Scientist: The site on this DUF4168 domain-containing protein is largely helical, with aromatic and aliphatic side chains lying beside charged ones. How does a minibinder cover the greasy surface while accommodating those charges?

The target sequence is: MKNTFILLCLVFSFSLNAQDLKSLTKSASETTEEVGKTSFIEKFAGDQVKQLARKLSLSDKQQAMVSDLVVSQLKTEKFQNLISSFSPSQLMGSKAQTKIANSLMKSEGFNSGLDKVLSDEQKKMLH

The starting binder, 63 residues long, is: SKAMKSLRAFLRTARIIRRNPGDPRLIKRAMRRARRIMRKNDVPEKMVENIMLYFYFLSQSLQ

The two are predicted to dock like this:
């Protein structure tokens, strides 16, 4: 969040000093798109970790490992393409978020990573 | 300038969200005002939408 805020401030600041409107608009648009997606990924990953932590009684260490796993999965080409298939307004809604969550829970990479983090008892509770 | 007005609206809105994470009505009003200002100052609609997405999830992450 902090770095994305700084980047947006820089984008707006450059607009004050530049005469090439097309070049500035393209760069600013690309930066704001990345900021929007990053904001979604951070909040979405936090929500998934909270839900799993409640369901499975995850330790603090397990929550950190699951958080890293969710973020790494969302950064794959498959999930980046899925996220980008939604408009920004759609990403604020529950339909897109549920579709992305369902895809994550079915993904082999995510489930394989979870198996390395969870106890045998926790794995039973997940299924 | 149009860019400066948009930057001020962005910064003011981000500050309101960080200072008032438990006040969704205030945050909603601040976001609507920022959207109006940015649109009036010719910020491309795709940029406005992504900035609103940033504000929305910023507010959700602070709750």

Colleague: It uses its first and third helices. All the structures and binding outcomes here are computed predictions rather than measurements. Each candidate is compared with the reference, meaning the best design so far.

Scientist: What does p.Leu53Met do in the binder's third helix?

Colleague: It gives a predicted gain and becomes the reference. Leu53 lies against target Gly36, Pro88, Leu91 and Met92, and methionine keeps these except Met92. Some first-helix contacts also disappear, so added contact is not the explanation. Perhaps the flexible, unbranched chain fits more comfortably over the target's glycine.

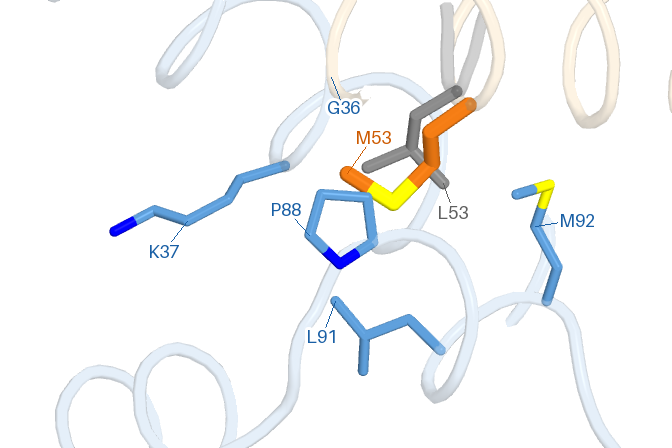
The p.Leu53Met substitution, with the old side chain gray, the new one orange, and target residues including Gly36, Pro88, Leu91 and Met92 blue. Each close-up shows one of several predicted models, with close polar atoms joined by dashes; only those that persist from model to model count as bonds in the text.

Scientist: How about p.Ala3Trp + p.Glu49Ile + p.Ser61Ala, spanning both helices?

Colleague: The modelled interaction gets weaker, and the reference stays. Beforehand, binder Glu49 rests on target Pro88, while Ala3 and Ser61 only graze target Phe12 and Lys43, respectively. The candidate cannot be placed reliably, and no single substitution can take the blame.

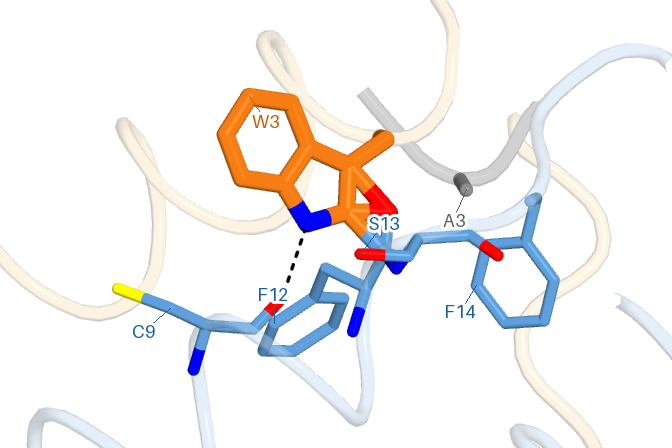
The p.Ala3Trp substitution with target Cys9, Phe12, Ser13 and Phe14.

Scientist: And p.Phe57Leu, in the third helix?

Colleague: That brings a large predicted loss, so phenylalanine stays. Binder Phe57 reaches target Ser39, Phe40, Lys43, Leu91 and Met92, bridging two helical segments. With leucine, no dependable bound arrangement emerges. Although still hydrophobic, it probably lacks the reach and flat face needed here.

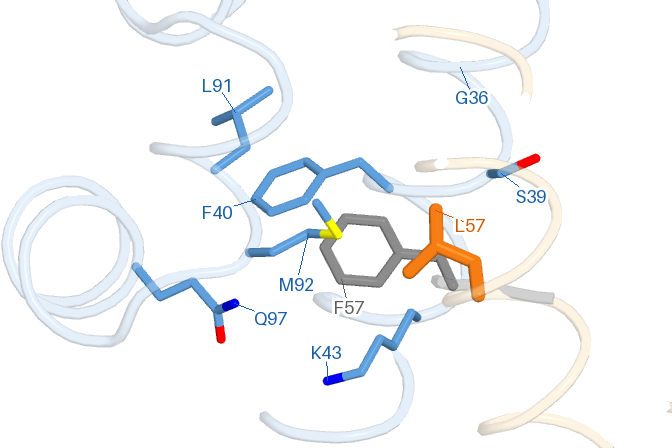
The p.Phe57Leu substitution among target Ser39, Phe40, Lys43, Leu91 and Met92.

Scientist: What happens with p.Leu7Phe in the first helix?

Colleague: The modelled interaction gets stronger, and Phe7 is carried forward. Leucine contacts target Phe12, whereas the ring reaches Cys9 too. The binder shifts, bringing its Ala3 against target Leu16 and its Ile51 against target Phe12. The benefit may come from both the larger nonpolar surface and the new seating.

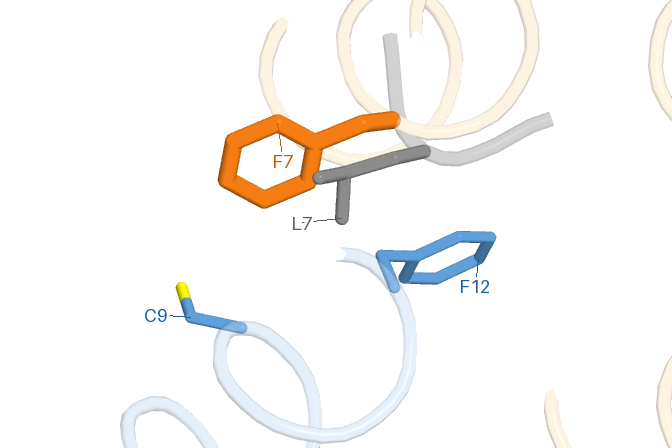
The p.Leu7Phe substitution beside target Cys9 and Phe12.

Scientist: What about p.Tyr56Val in the third helix?

Colleague: A large loss is predicted, and the reference is unchanged. Binder Tyr56 leans on target Met92 and hydrogen-bonds to its backbone. The valine candidate has no trustworthy placement. Its short side chain cannot make that bond and offers less surface, either of which could matter.

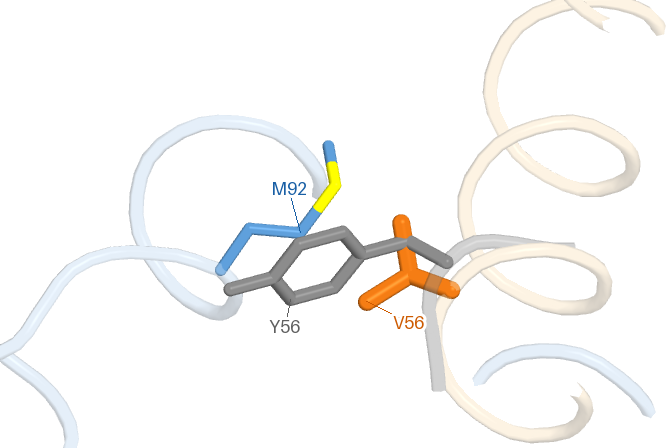
The p.Tyr56Val candidate laid onto the earlier design's pose, beside target Met92.

Scientist: How does p.Phe57Tyr fare?

Colleague: The modelled interaction is essentially unchanged, so Phe57 remains. Tyrosine retains the packing against target Ser39, Phe40, Lys43 and Met92, and hydrogen-bonds to Gln97 and the Leu91 backbone. Binder Met53 also picks up target Met92. The new bonds may merely repay the cost of taking the hydroxyl out of water.

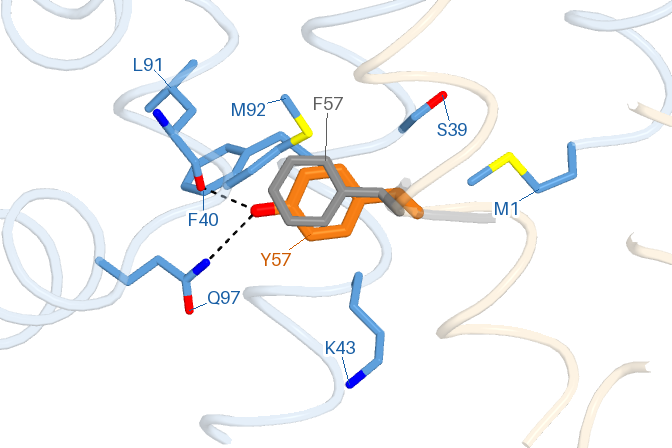
The p.Phe57Tyr substitution with target Ser39, Phe40, Lys43, Leu91, Met92 and Gln97.

Scientist: And p.Ala3Glu, early in the first helix?

Colleague: It produces a predicted loss and is dropped. Binder Ala3 sits against target Ser15 and Leu16, but glutamate only brushes Val11 and Leu21. Binder Phe10 and Ile51 also lose target Phe12, and binder Leu11 loses target Phe5. A longer, charged side chain seems to unsettle this mostly nonpolar patch.

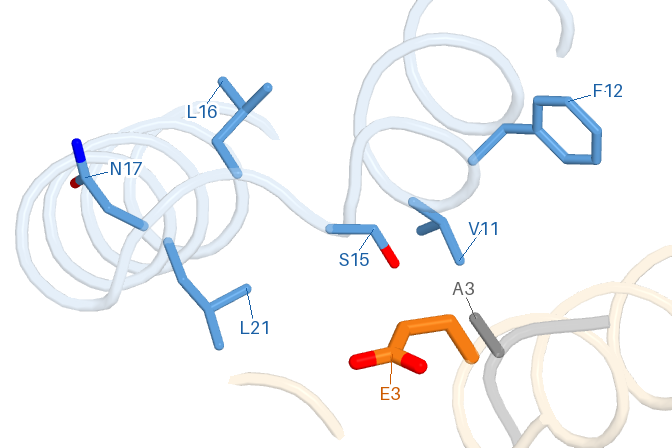
The p.Ala3Glu substitution near target Val11, Ser15, Leu16 and Leu21.

Scientist: What comes of p.Met53Ile?

Colleague: The modelled interaction gets much weaker, so Met53 stays. Methionine fits against target Gly36, Pro88 and Leu91, while isoleucine leaves the binder's position uncertain. Since leucine is accommodated and has the same size, shape is the likely issue: isoleucine branches right beside the backbone.

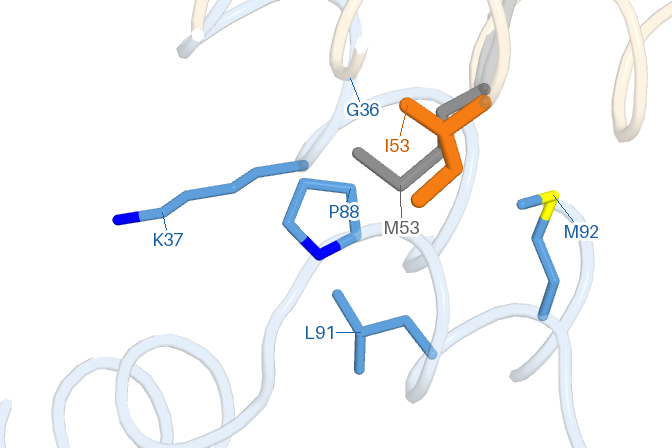
The p.Met53Ile substitution with target Gly36, Lys37, Pro88, Leu91 and Met92.

Scientist: What does p.Ser6Ala do in the first helix?

Colleague: There is a predicted gain, making this the reference. Serine only skims target Phe12, and alanine skims Phe12 and Leu21. Elsewhere, binder Pro44 settles against target Leu21. The local contacts explain little, though alanine's greater preference for helices may help.

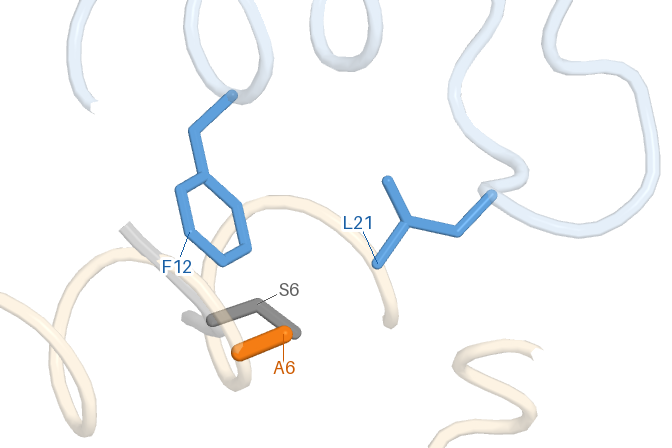
The p.Ser6Ala substitution near target Phe12 and Leu21.

Scientist: How about p.Asn50Asp in the third helix?

Colleague: The predicted loss is large, and the reference keeps Asn50. Both side chains lie against target Thr32 and Glu33, but aspartate puts a negative charge close to that glutamate, suggesting repulsion. Farther away, binder Phe10 loses target Phe12, and binder Ala14 and Arg18 lose target Phe5.

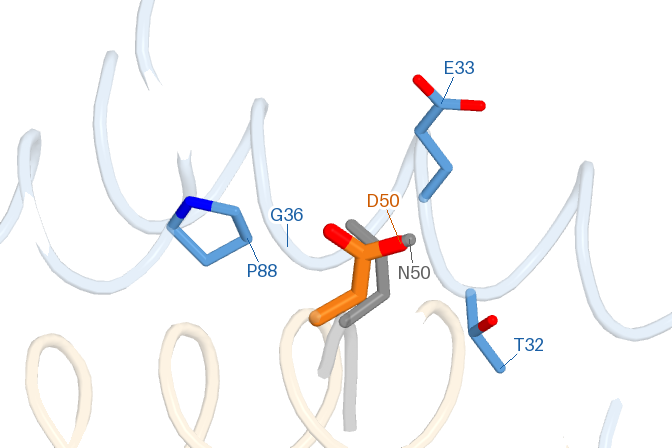
The p.Asn50Asp substitution with target Thr32, Glu33, Gly36 and Pro88.

Scientist: And p.Ser1Pro, at the binder's amino terminus?

Colleague: Predicted binding stays about level, so serine is retained. This loop residue lightly touches target Leu16 and Gln19, whereas proline makes no lasting contact. Binder Met47 gains target Ser29, while binder Asp42 loses target Lys22, and binder Val43 and Pro44 lose target Leu21. These changes appear to be minor or to offset each other.

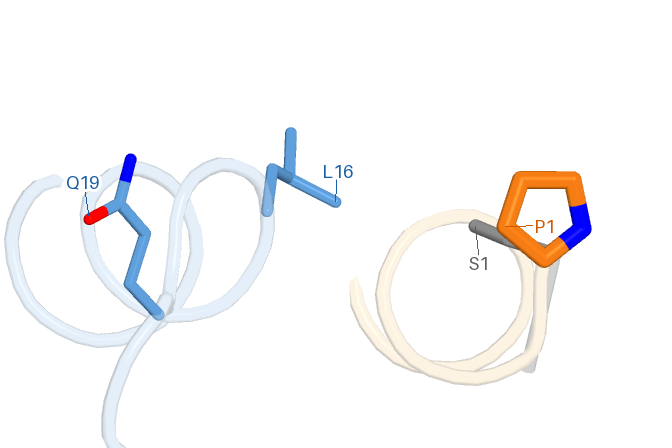
The p.Ser1Pro substitution near target Leu16 and Gln19.

Scientist: What happens with p.Ala14Tyr + p.Glu49Met + p.Asn50Asp?

Colleague: Together they make the modelled interaction stronger, and all three enter the reference. Their target partners stay the same: Phe5 for binder position 14, Pro88 for 49, and Thr32 and Glu33 for 50. Binder Arg18, Asp42 and Pro44 lose contacts. Tyrosine may cover the target's ring better, and methionine may suit its proline. Removing the charge of binder Glu49 could also make the neighbouring Asp50 tolerable, despite its large predicted loss alone. The individual contributions cannot be separated.

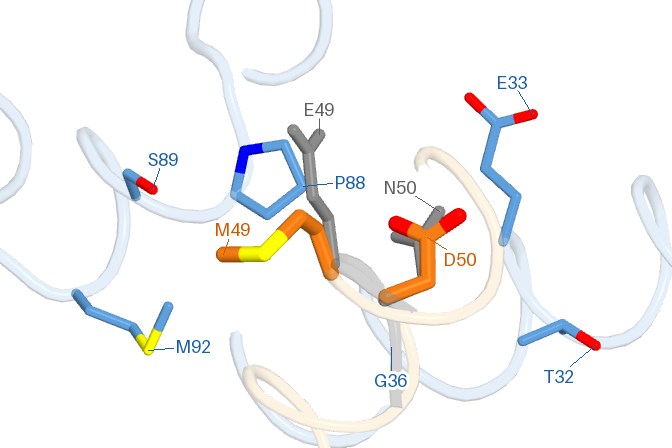
The p.Glu49Met + p.Asn50Asp substitutions with target Thr32, Glu33, Pro88 and Ser89.

Scientist: What about p.Asp50Leu?

Colleague: It causes a large predicted loss, so Asp50 stays. Aspartate contacts target Thr32 and Glu33, while the leucine candidate finds no reliable arrangement. Simply removing the charge is evidently no remedy. This spot may need a compact polar group, with tolerance for charge depending on its surroundings.

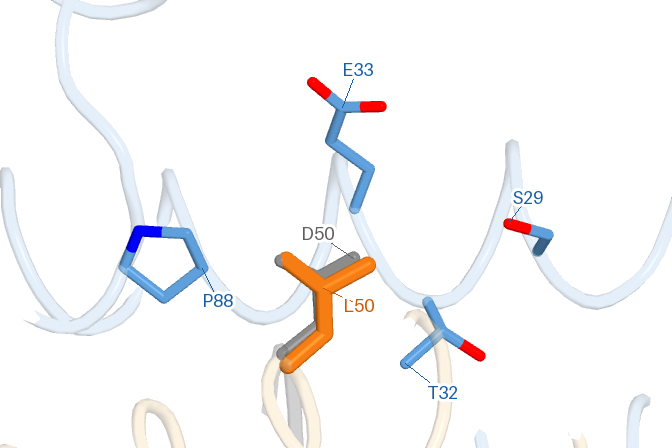
The p.Asp50Leu substitution with target Ser29, Thr32, Glu33 and Pro88.

Scientist: How does p.Ala6Ile fare?

Colleague: The modelled interaction becomes far weaker, and alanine is kept. Binder Ala6 now rests on target Phe12, but isoleucine meets Val11 instead and the binder shifts. Binder Phe10 trades target Phe5 for target Leu7, and binder Tyr14 and Tyr54 gain interactions with target Thr4. Meanwhile, binder Met4 and Phe7 lose target Leu16 and Cys9, respectively. The extra bulk probably forces a poorer alignment.

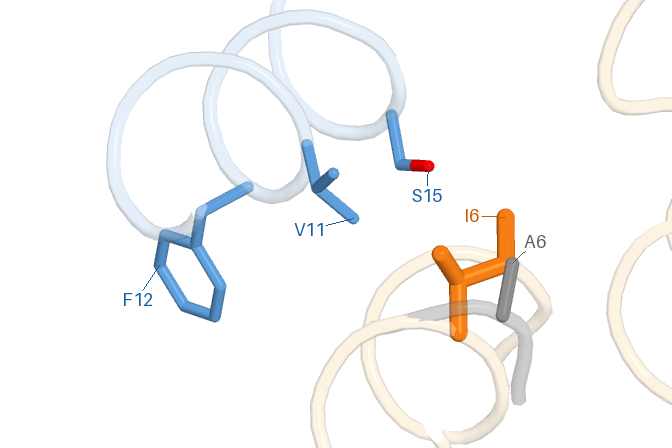
The p.Ala6Ile substitution beside target Val11, Phe12 and Ser15.

Scientist: And p.Ser61Ala alone, in the third helix?

Colleague: That is a predicted loss, so Ser61 remains. Either side chain makes only glancing contact with target Met1 and Lys43. The contacts do not explain the difference.

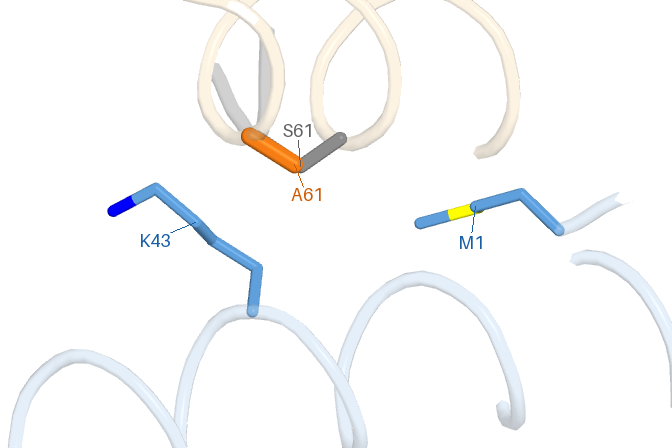
The p.Ser61Ala substitution near target Met1 and Lys43.

Scientist: What does p.Met53Ala do?

Colleague: It makes the modelled interaction much weaker and is not kept. In this reference, binder Met53 contacts target Gly36, Pro88, Leu91 and Met92. With alanine, the complex is no longer well defined. A methyl group presumably leaves too much of that space empty.

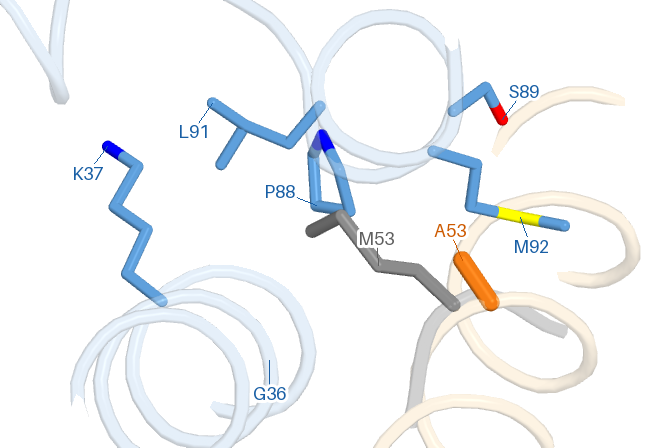
The p.Met53Ala substitution among target Gly36, Pro88, Leu91 and Met92.

Scientist: Which design comes out best overall?

Colleague: The one carrying p.Ser6Ala + p.Leu7Phe + p.Ala14Tyr + p.Glu49Met + p.Asn50Asp + p.Leu53Met. It shows a large predicted gain over the start, and its interface is modelled with confidence.

Its sequence is: SKAMKAFRAFLRTYRIIRRNPGDPRLIKRAMRRARRIMRKNDVPEKMVMDIMMYFYFLSQSLQ

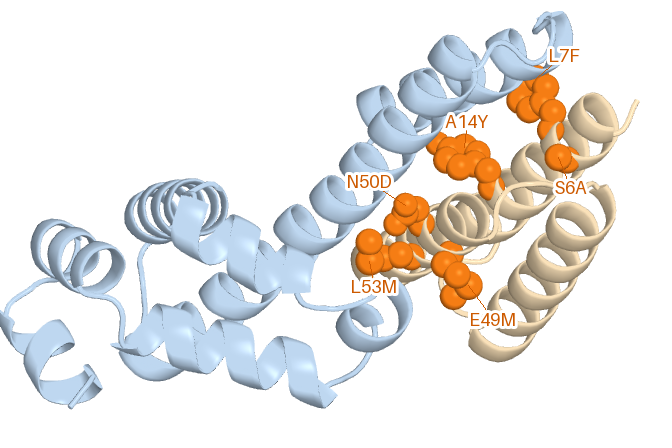
The whole final complex, with the target pale blue, the binder pale orange, and side chains that differ from the start as orange spheres.

Scientist: So what does this target want from a binder?

Colleague: The predictions favor two closely fitted, largely hydrophobic helical faces. On the binder's first helix, Phe7, Phe10 and Tyr14 cover the target strip containing Phe5, Cys9 and Phe12, though only Phe7 has an individually isolated benefit. Alanine suits binder positions 3 and 6 alongside those rings.

On the third helix, they favor methionine at 53, between target Gly36 and Pro88, tyrosine at 56 against target Met92, and phenylalanine or tyrosine at 57 beside target Phe40. Serine is preferred to alanine at 61. Binder Lys46 forms a salt bridge with target Glu33, and nearby position 50 appears to need a polar side chain, with aspartate favored only in the company of binder Tyr14 and Met49.

The predictions argue against glutamate at binder position 3, isoleucine at 6 or 53, leucine or an unaccompanied change to aspartate at 50, and shrinking the side chains at 53, 56 or 57.